# Nanobody variants against archaeal ribonuclease P protein component 2

Target, archaeal ribonuclease P protein component 2: MVKAHAPKRRYVMFEVLGNEFSEEELKNGIYAEALKFFGEYGSSFVQLKLVEYNAAEKRGILRCARDKIEDVLGFLALVEELNGKKARLLAKRTSGTINKLKEKEATDRNASPSSNTQESTSPP

Starting nanobody (numbered sequentially along the chain): QLQLVESGGGLVQAGGSLRLSCTASGSALAMGWFRQGPGKEREFVAYINLRSGSTYYADSVKGRFTISRDNAKNTLYLQMNSLKSEDTAVYYCAARPYGPYGEKVWGKGTRVTVSS

In silico complex, binder last:
Amino acid sequence: MVKAHAPKRRYVMFEVLGNEFSEEELKNGIYAEALKFFGEYGSSFVQLKLVEYNAAEKRGILRCARDKIEDVLGFLALVEELNGKKARLLAKRTSGTINKLKEKEATDRNASPSSNTQESTSPP
Amino acid sequence: QLQLVESGGGLVQAGGSLRLSCTASGSALAMGWFRQGPGKEREFVAYINLRSGSTYYADSVKGRFTISRDNAKNTLYLQMNSLKSEDTAVYYCAARPYGPYGEKVWGKGTRVTVSS
Repeated sequence: MVKAHAPKRRYVMFEVLGNEFSEEELKNGIYAEALKFFGEYGSSFVQLKLVEYNAAEKRGILRCARDKIEDVLGFLALVEELNGKKARLLAKRTSGTINKLKEKEATDRNASPSSNTQESTSPP
Repeated sequence: QLQLVESGGGLVQAGGSLRLSCTASGSALAMGWFRQGPGKEREFVAYINLRSGSTYYADSVKGRFTISRDNAKNTLYLQMNSLKSEDTAVYYCAARPYGPYGEKVWGKGTRVTVSS
């Protein structure tokens, strides 16, 4: 949990394709590749942080400075490997808060029979 | 299918300059330059986000290399100044196409040799 004076953060939910990683391996790999991509000065402005990772689902959440979200999406798209192991990092959704990110995912997965599916389909 | 063709490599004396070009067969979300020196892994050199125009450079080339683009020609450029022997490498263009899964596309590379 982060205390901030102003909301200047953006979050991206991502999926790992390819090899499997522990949270620690993924964190170290992402940070190492980000340092190569953004450099030390660029990294200080991007402020990339792995907020969480679920290894069973191969899903995680990254945080960055709000105005750097598009650069983070470009970084994720260009990564080929983490710690020498082949991997891709597929961005799924972005949001201004983790709660809204998880609400968007839940809303997209859940549909009421009468009104809400992502595809407008609600069979019982 | 997106295709990328690099050109502009060659032999250059240390301290000299070269400009590399990468022409894409279509538009992309982001493009970048990578390089692979003798006996080394491929490494990041420079990146431009084609929507925002933001640029990023590897620390080893910052201040000497400039990435730019000509959107009308789908062409990415890398201006390389103050070249050093450690810049010797095959330089590759890479692009992120549009789509839900970011499949990176690579060119075949252009060789740069910096002599002392």

Nothing here is measured in an assay: all structures and effects on binding are a model's predictions.

## CDR2 and CDR3 along the target helices

The variant p.Arg51Leu + p.Arg96Leu is predicted to destabilize the complex relative to the starting design. Binder Arg51, in CDR2, forms a salt bridge with target Glu70, while Arg96, at the base of CDR3, rests against target Ala77. The double leucine variant cannot be placed reliably. Losing the charge pair is a plausible cause, though neither replacement is tested alone.

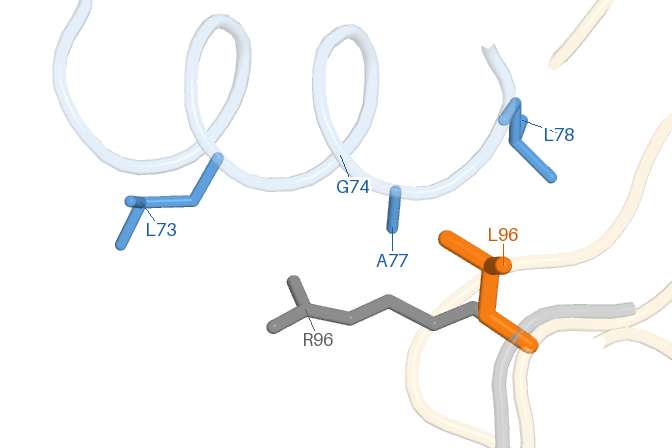
Overlay of p.Arg96Leu on the starting complex, with the old side chain gray, the new one orange and target Leu73, Gly74, Ala77 and Leu78 blue. Each close-up shows one of several predicted models, with close polar atoms joined by dashes; some don't hold up in repeat predictions, and the text doesn't count them.

In CDR3, p.Pro100Val is predicted to destabilize the complex. Binder Pro100 only grazes target Leu90, yet the valine variant has no dependable binding mode. So slight a contact explains little; proline may instead matter by restricting the loop's backbone.

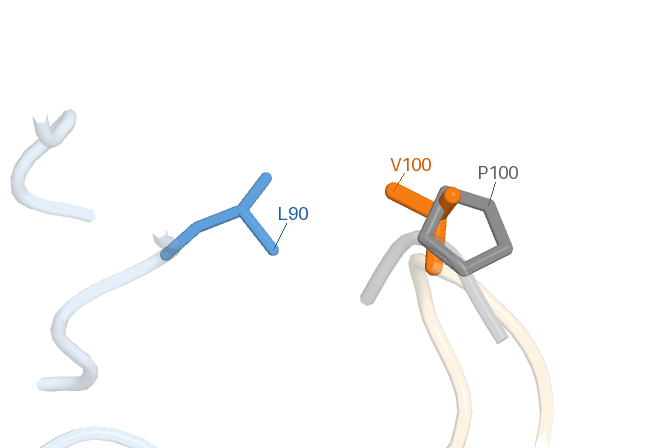
The p.Pro100Val replacement superimposed on the starting complex, beside target Leu90.

With p.Tyr47His, at the start of CDR2, the prediction is a destabilized complex. Binder Tyr47 lies against target Phe37, Gly74 and Leu78, a nonpolar helical patch. Histidine is smaller and more polar and probably covers it less well, although the variant's placement is too uncertain to show this.

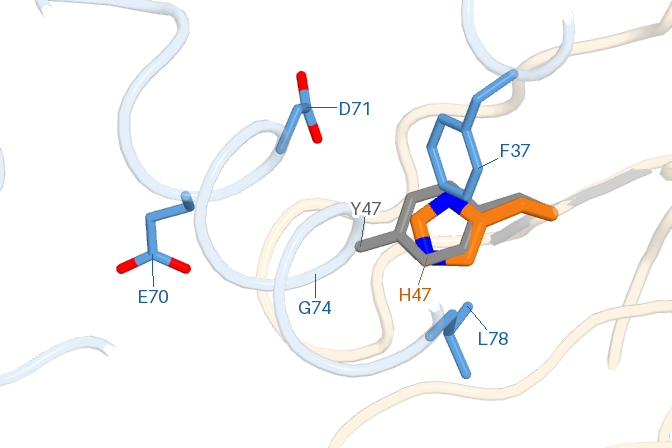
Overlay of p.Tyr47His on the starting complex, facing target Phe37, Gly74 and Leu78.

The pair p.Ser52Arg + p.Lys104Phe is predicted to destabilize the complex. Binder Ser52, in CDR2, merely brushes target Asp71. Lys104, in CDR3, leans on target Leu78 and Glu80, hydrogen bonding to the backbone of the first and forming a salt bridge with the second. Phenylalanine's side chain can make neither bond, which may be why no reliable arrangement emerges, but the new arginine could contribute.

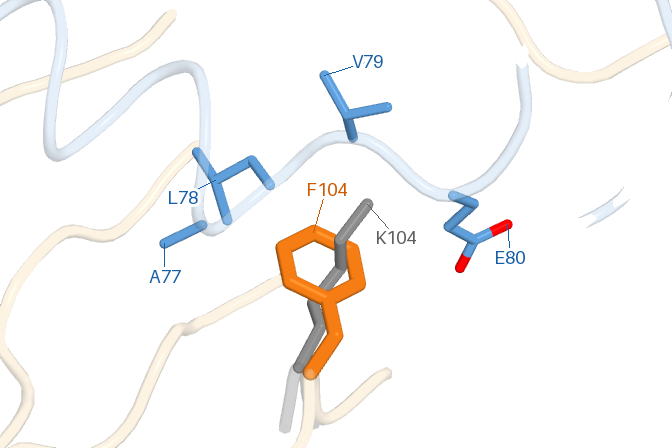
Overlay of p.Lys104Phe on the starting complex, along target Ala77 to Glu80.

On its own, p.Arg96Val is predicted to stabilize the complex greatly, and this variant becomes the current lead. Where arginine meets only target Ala77, valine also meets Leu78, and the nanobody shifts. Binder Phe34 reaches target Leu78, binder Asn49 gains a hydrogen bond to target Glu70, and binder Lys104 moves its hydrogen bond to the backbone of target Ala77. Binder Glu41 and Asp59 also move away from the like charges of target Glu81 and Glu40, respectively.

A compact, uncharged side chain seems to let this nonpolar surface seat better. The earlier leucine is also nonpolar, but it is larger and comes with the loss of binder Arg51.

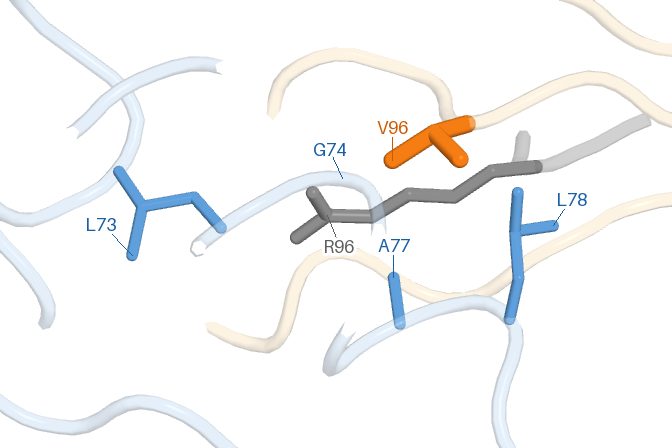
The p.Arg96Val replacement beside target Leu73, Gly74, Ala77 and Leu78.

Made on the current lead, p.Tyr47Thr is predicted to destabilize the complex severely. The model finds no convincing fit, plausibly because threonine is too short to span target Phe37, Gly74 and Leu78 as the tyrosine ring does. Together with the histidine result, this suggests a need for a large aromatic surface.

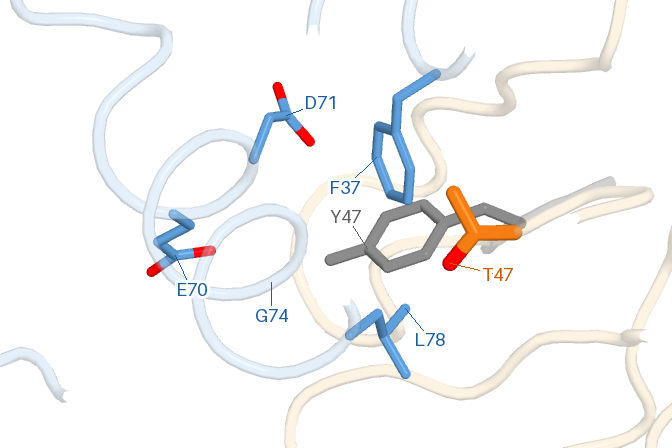
The p.Tyr47Thr replacement opposite target Phe37, Gly74 and Leu78.

Two CDR3 replacements, p.Tyr98Phe + p.Glu103Leu, are predicted to stabilize the complex, and both join Val96 in the current lead. Neither ring at binder position 98 keeps a lasting target contact. Position 103 trades a marginal contact with target Arg88 for one with Ala77, and binder Glu41 again approaches the like charge of target Glu81. These contacts do not explain the gain, and neither replacement can take the credit alone.

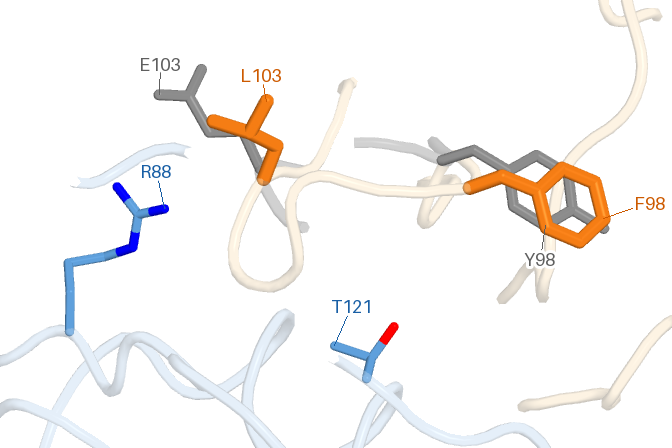
The p.Tyr98Phe + p.Glu103Leu replacements with target Arg88 and Thr121.

## The acidic pair and the CDR3 face

Against the current lead, p.Asn49Ile + p.Phe98Arg is predicted to destabilize the complex strongly. Binder Asn49, in CDR2, hydrogen bonds to target Glu70 and Asp71, whereas isoleucine can only press against them. Binder Arg98 gains a salt bridge with target Glu70, but the nanobody shifts, and its Val96 and Lys104 lose their packing against target Leu78. The new charge pair apparently cannot offset the losses.

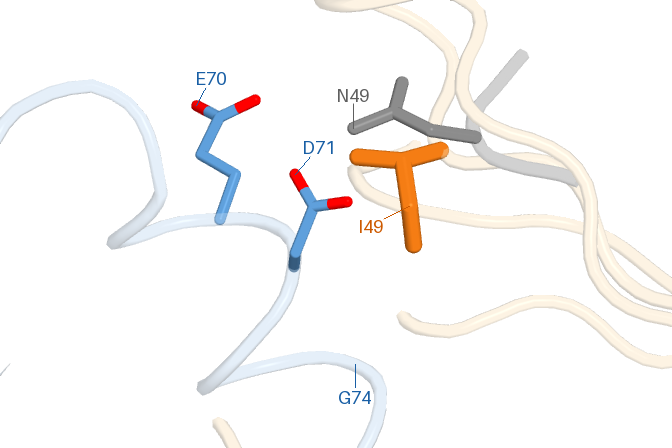
The p.Asn49Ile replacement beside target Glu70, Asp71 and Gly74.

For p.Tyr47Ser + p.Tyr101Gln, the model predicts a greatly destabilized complex. Two binder rings disappear: Tyr47 from the patch around target Leu78, and CDR3 Tyr101 from target Leu73 and Ala91, its partners in the current lead. No trustworthy placement remains. Smaller polar side chains probably suit these nonpolar surfaces poorly, in line with the other replacements at position 47.

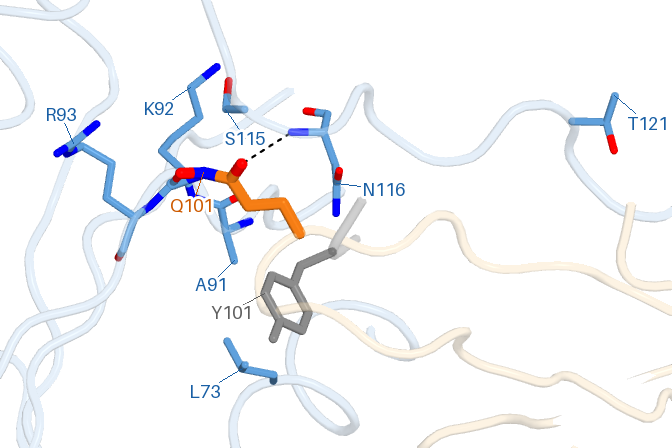
The p.Tyr101Gln replacement near target Leu73, Ala91, Lys92 and Arg93.

Combining p.Val96Phe + p.Lys104Gln is predicted to destabilize the complex sharply, and leaves the binding geometry unresolved. Phenylalanine may be too bulky for valine's place against target Ala77 and Leu78. Glutamine can still donate hydrogen bonds, but lacks the charge for lysine's salt bridge with target Glu80. Either change could be responsible.

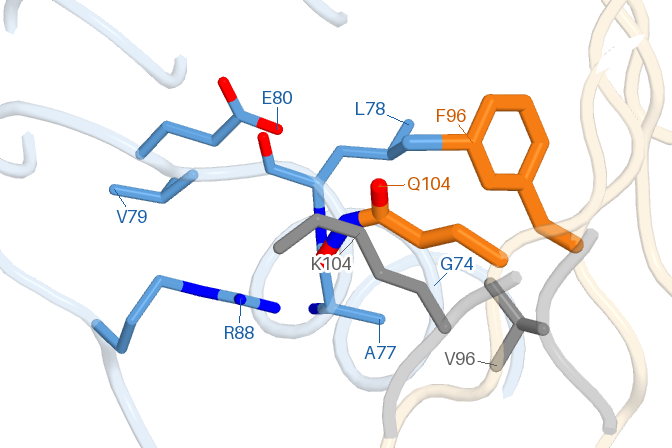
The p.Val96Phe + p.Lys104Gln replacements with target Ala77, Leu78, Glu80 and Arg88.

## The phenylalanine patch and the target strand

The variant p.Tyr56Arg + p.Tyr101Asp is predicted to destabilize the complex greatly. Binder Tyr56, at the far end of CDR2, does two jobs: it nestles against target Phe37, Phe38 and Asp71, and hydrogen bonds to that aspartate. Arginine could in principle pair with the acid, but no credible complex results. Charged groups are probably poor substitutes both here and against target Leu73 and Ala91.

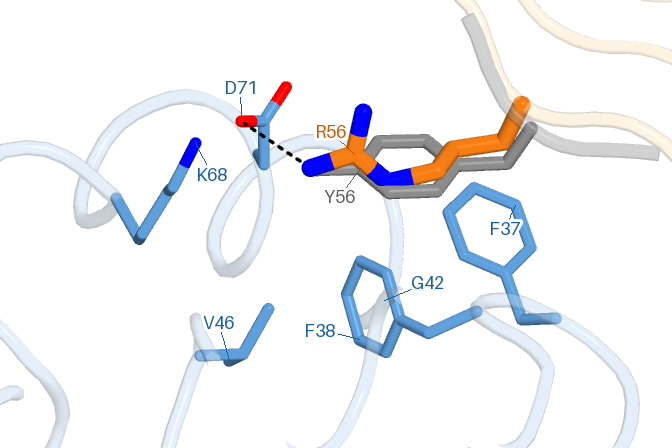
The p.Tyr56Arg replacement among target Phe37, Phe38, Lys68 and Asp71.

A large destabilization is predicted for p.Tyr56Lys + p.Gly102Leu. Lysine removes the ring facing target Phe37 and Phe38. In CDR3, the backbone of binder Gly102 hydrogen bonds to target Arg88, and leucine may restrict the shape that permits this. The variant cannot be positioned with confidence, so both explanations are tentative.

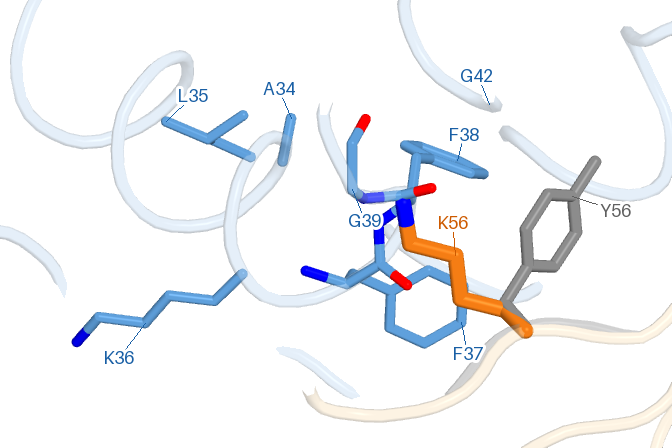
Overlay of p.Tyr56Lys on the current lead's complex, near target Lys36, Phe37 and Phe38.

Together, p.Tyr56Arg + p.Leu103Val are predicted to destabilize the complex severely, with no well-defined orientation. Binder Leu103 only skims target Ala77, so the loss of Tyr56's packing and hydrogen bond looks the likelier cause, although it is not isolated.

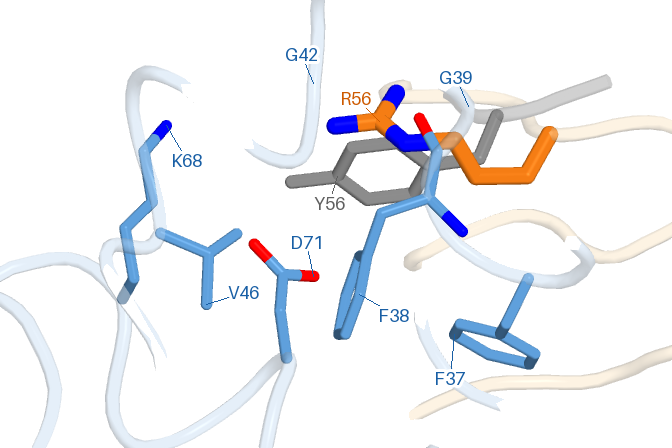
The p.Tyr56Arg replacement facing target Phe37, Phe38, Val46 and Asp71.

With p.Ser54Asn + p.Tyr101Leu, the complex is predicted to be destabilized. In CDR2, binder Asn54 forms a hydrogen bond to target Asp71, where serine has only glancing contact with Lys68 and Asp71. Binder Leu101 keeps target Ala91 but loses Leu73. The tyrosine's longer reach may be worth more than the added bond.

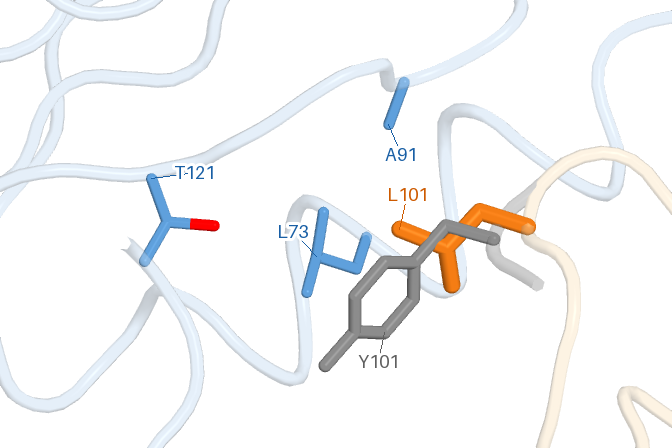
The p.Tyr101Leu replacement beside target Leu73, Ala91 and Thr121.

Within CDR3, p.Gly99Ile + p.Tyr101Gly is predicted to destabilize the complex. Binder position 99 has no persistent target contact before or after. Gly101 makes a main-chain hydrogen bond with the backbone of target Ala91, but this seems not to repay the lost ring packing against Leu73 and Ala91. Moving a glycine may also alter the loop's flexibility.

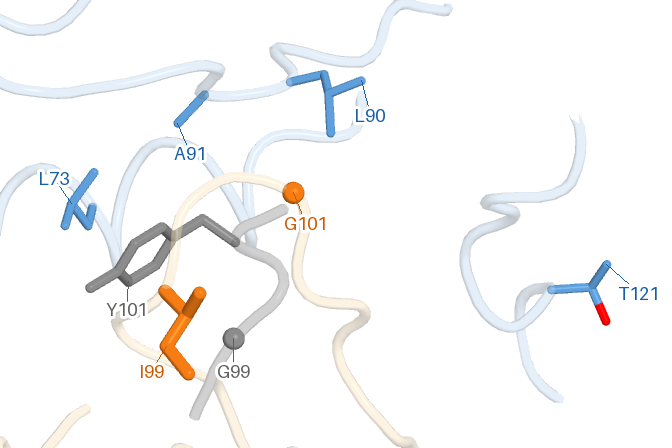
The p.Gly99Ile + p.Tyr101Gly replacements with target Leu73, Leu90 and Ala91.

The model expects p.Tyr56Ile + p.Gly102Pro to destabilize the complex strongly. Binder Ile56 still meets target Phe37 and Phe38 but loses Asp71. Binder Pro102 gives up the hydrogen bond to target Arg88 and only grazes Ala77 and Ala91. The nanobody shifts, gaining a hydrogen bond from its Tyr47 to target Asp71 and contacts with target Gln118 and Pro123. Nonpolar contact alone may be insufficient at position 56, though the rigid proline could share the blame.

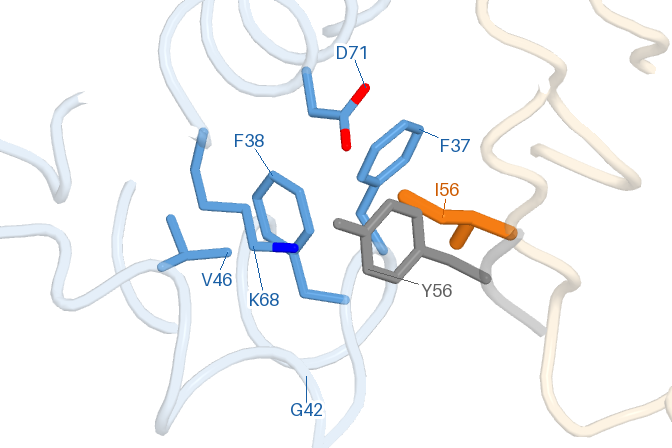
The p.Tyr56Ile replacement next to target Phe37, Phe38 and Asp71.

## The target helix from Glu70 to Leu78

Alone, p.Asn49Ile is predicted to destabilize the complex greatly, so the replacement is costly even without binder Arg98. Hydrogen bonds to target Glu70 and Asp71 again give way to simple packing, and the nanobody moves. Its Leu29, Phe44 and Tyr47 gain contacts, but its Tyr56, Val96 and Lys104 lose packing against target Asp71, Leu78 and Glu80, respectively. The amide appears both to satisfy the acidic pair and to keep the wider interface aligned.

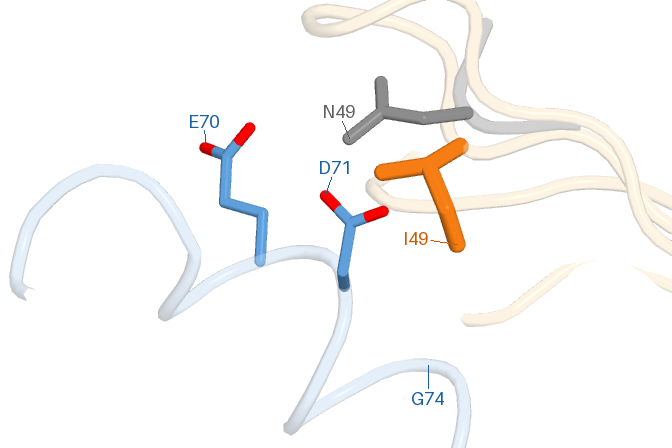
The p.Asn49Ile replacement facing target Glu70, Asp71 and Gly74.

The neighbouring replacements p.Tyr101Leu + p.Gly102Ile are predicted to destabilize the complex. Binder Leu101 loses the packing against target Leu73 and Ala91 and just brushes Leu90. Binder Ile102 settles against target Leu73 and Ala77, but the backbone hydrogen bond to Arg88 is gone. The new nonpolar contact apparently falls short of what tyrosine and glycine provide together.

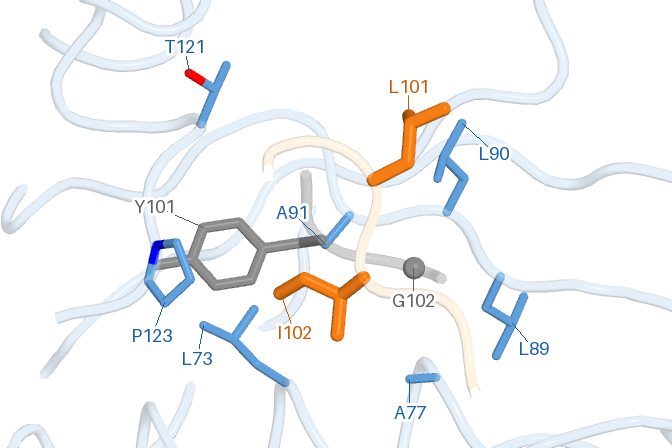
The p.Tyr101Leu + p.Gly102Ile replacements with target Leu73, Ala77, Leu90 and Ala91.

## The whole interface

The best-ranked variant carries p.Arg96Val + p.Tyr98Phe + p.Glu103Leu. It is predicted to stabilize the complex greatly relative to the start, and its interface is modelled with confidence.

Its sequence: QLQLVESGGGLVQAGGSLRLSCTASGSALAMGWFRQGPGKEREFVAYINLRSGSTYYADSVKGRFTISRDNAKNTLYLQMNSLKSEDTAVYYCAAVPFGPYGLKVWGKGTRVTVSS

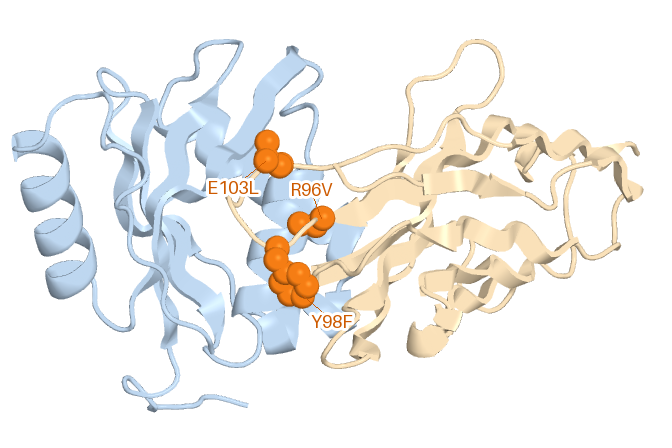
The whole final complex, with the target pale blue, the binder pale orange and the side chains that differ from the start as orange spheres.

The predictions favor a nonpolar centre with polar anchors around it. At the centre, the binder does best with compact Val96 against target Ala77 and Leu78, and the large ring of Tyr47 across target Phe37, Gly74 and Leu78, flanked by framework Phe34 and Phe44. Beside it, binder Asn49 supplies hydrogen bonds to target Glu70 and Asp71. Single replacements support the preferences at 47, 49 and 96.

Paired replacements suggest keeping binder Tyr56 for both ring packing and hydrogen bonding, Tyr101 for its reach across target Leu73 and Ala91, and positive charges at binder 51 and 104 opposite target Glu70 and Glu80. In CDR3, the predictions favor retaining Pro100 and Gly102, and taking Phe98 and Leu103 together.

They disfavor long or bulky side chains at binder position 96, a nonpolar one at 49, and smaller or charged substitutes for the interface tyrosines. An extra salt bridge or hydrogen bond does not rescue any variant here that gives up these contacts.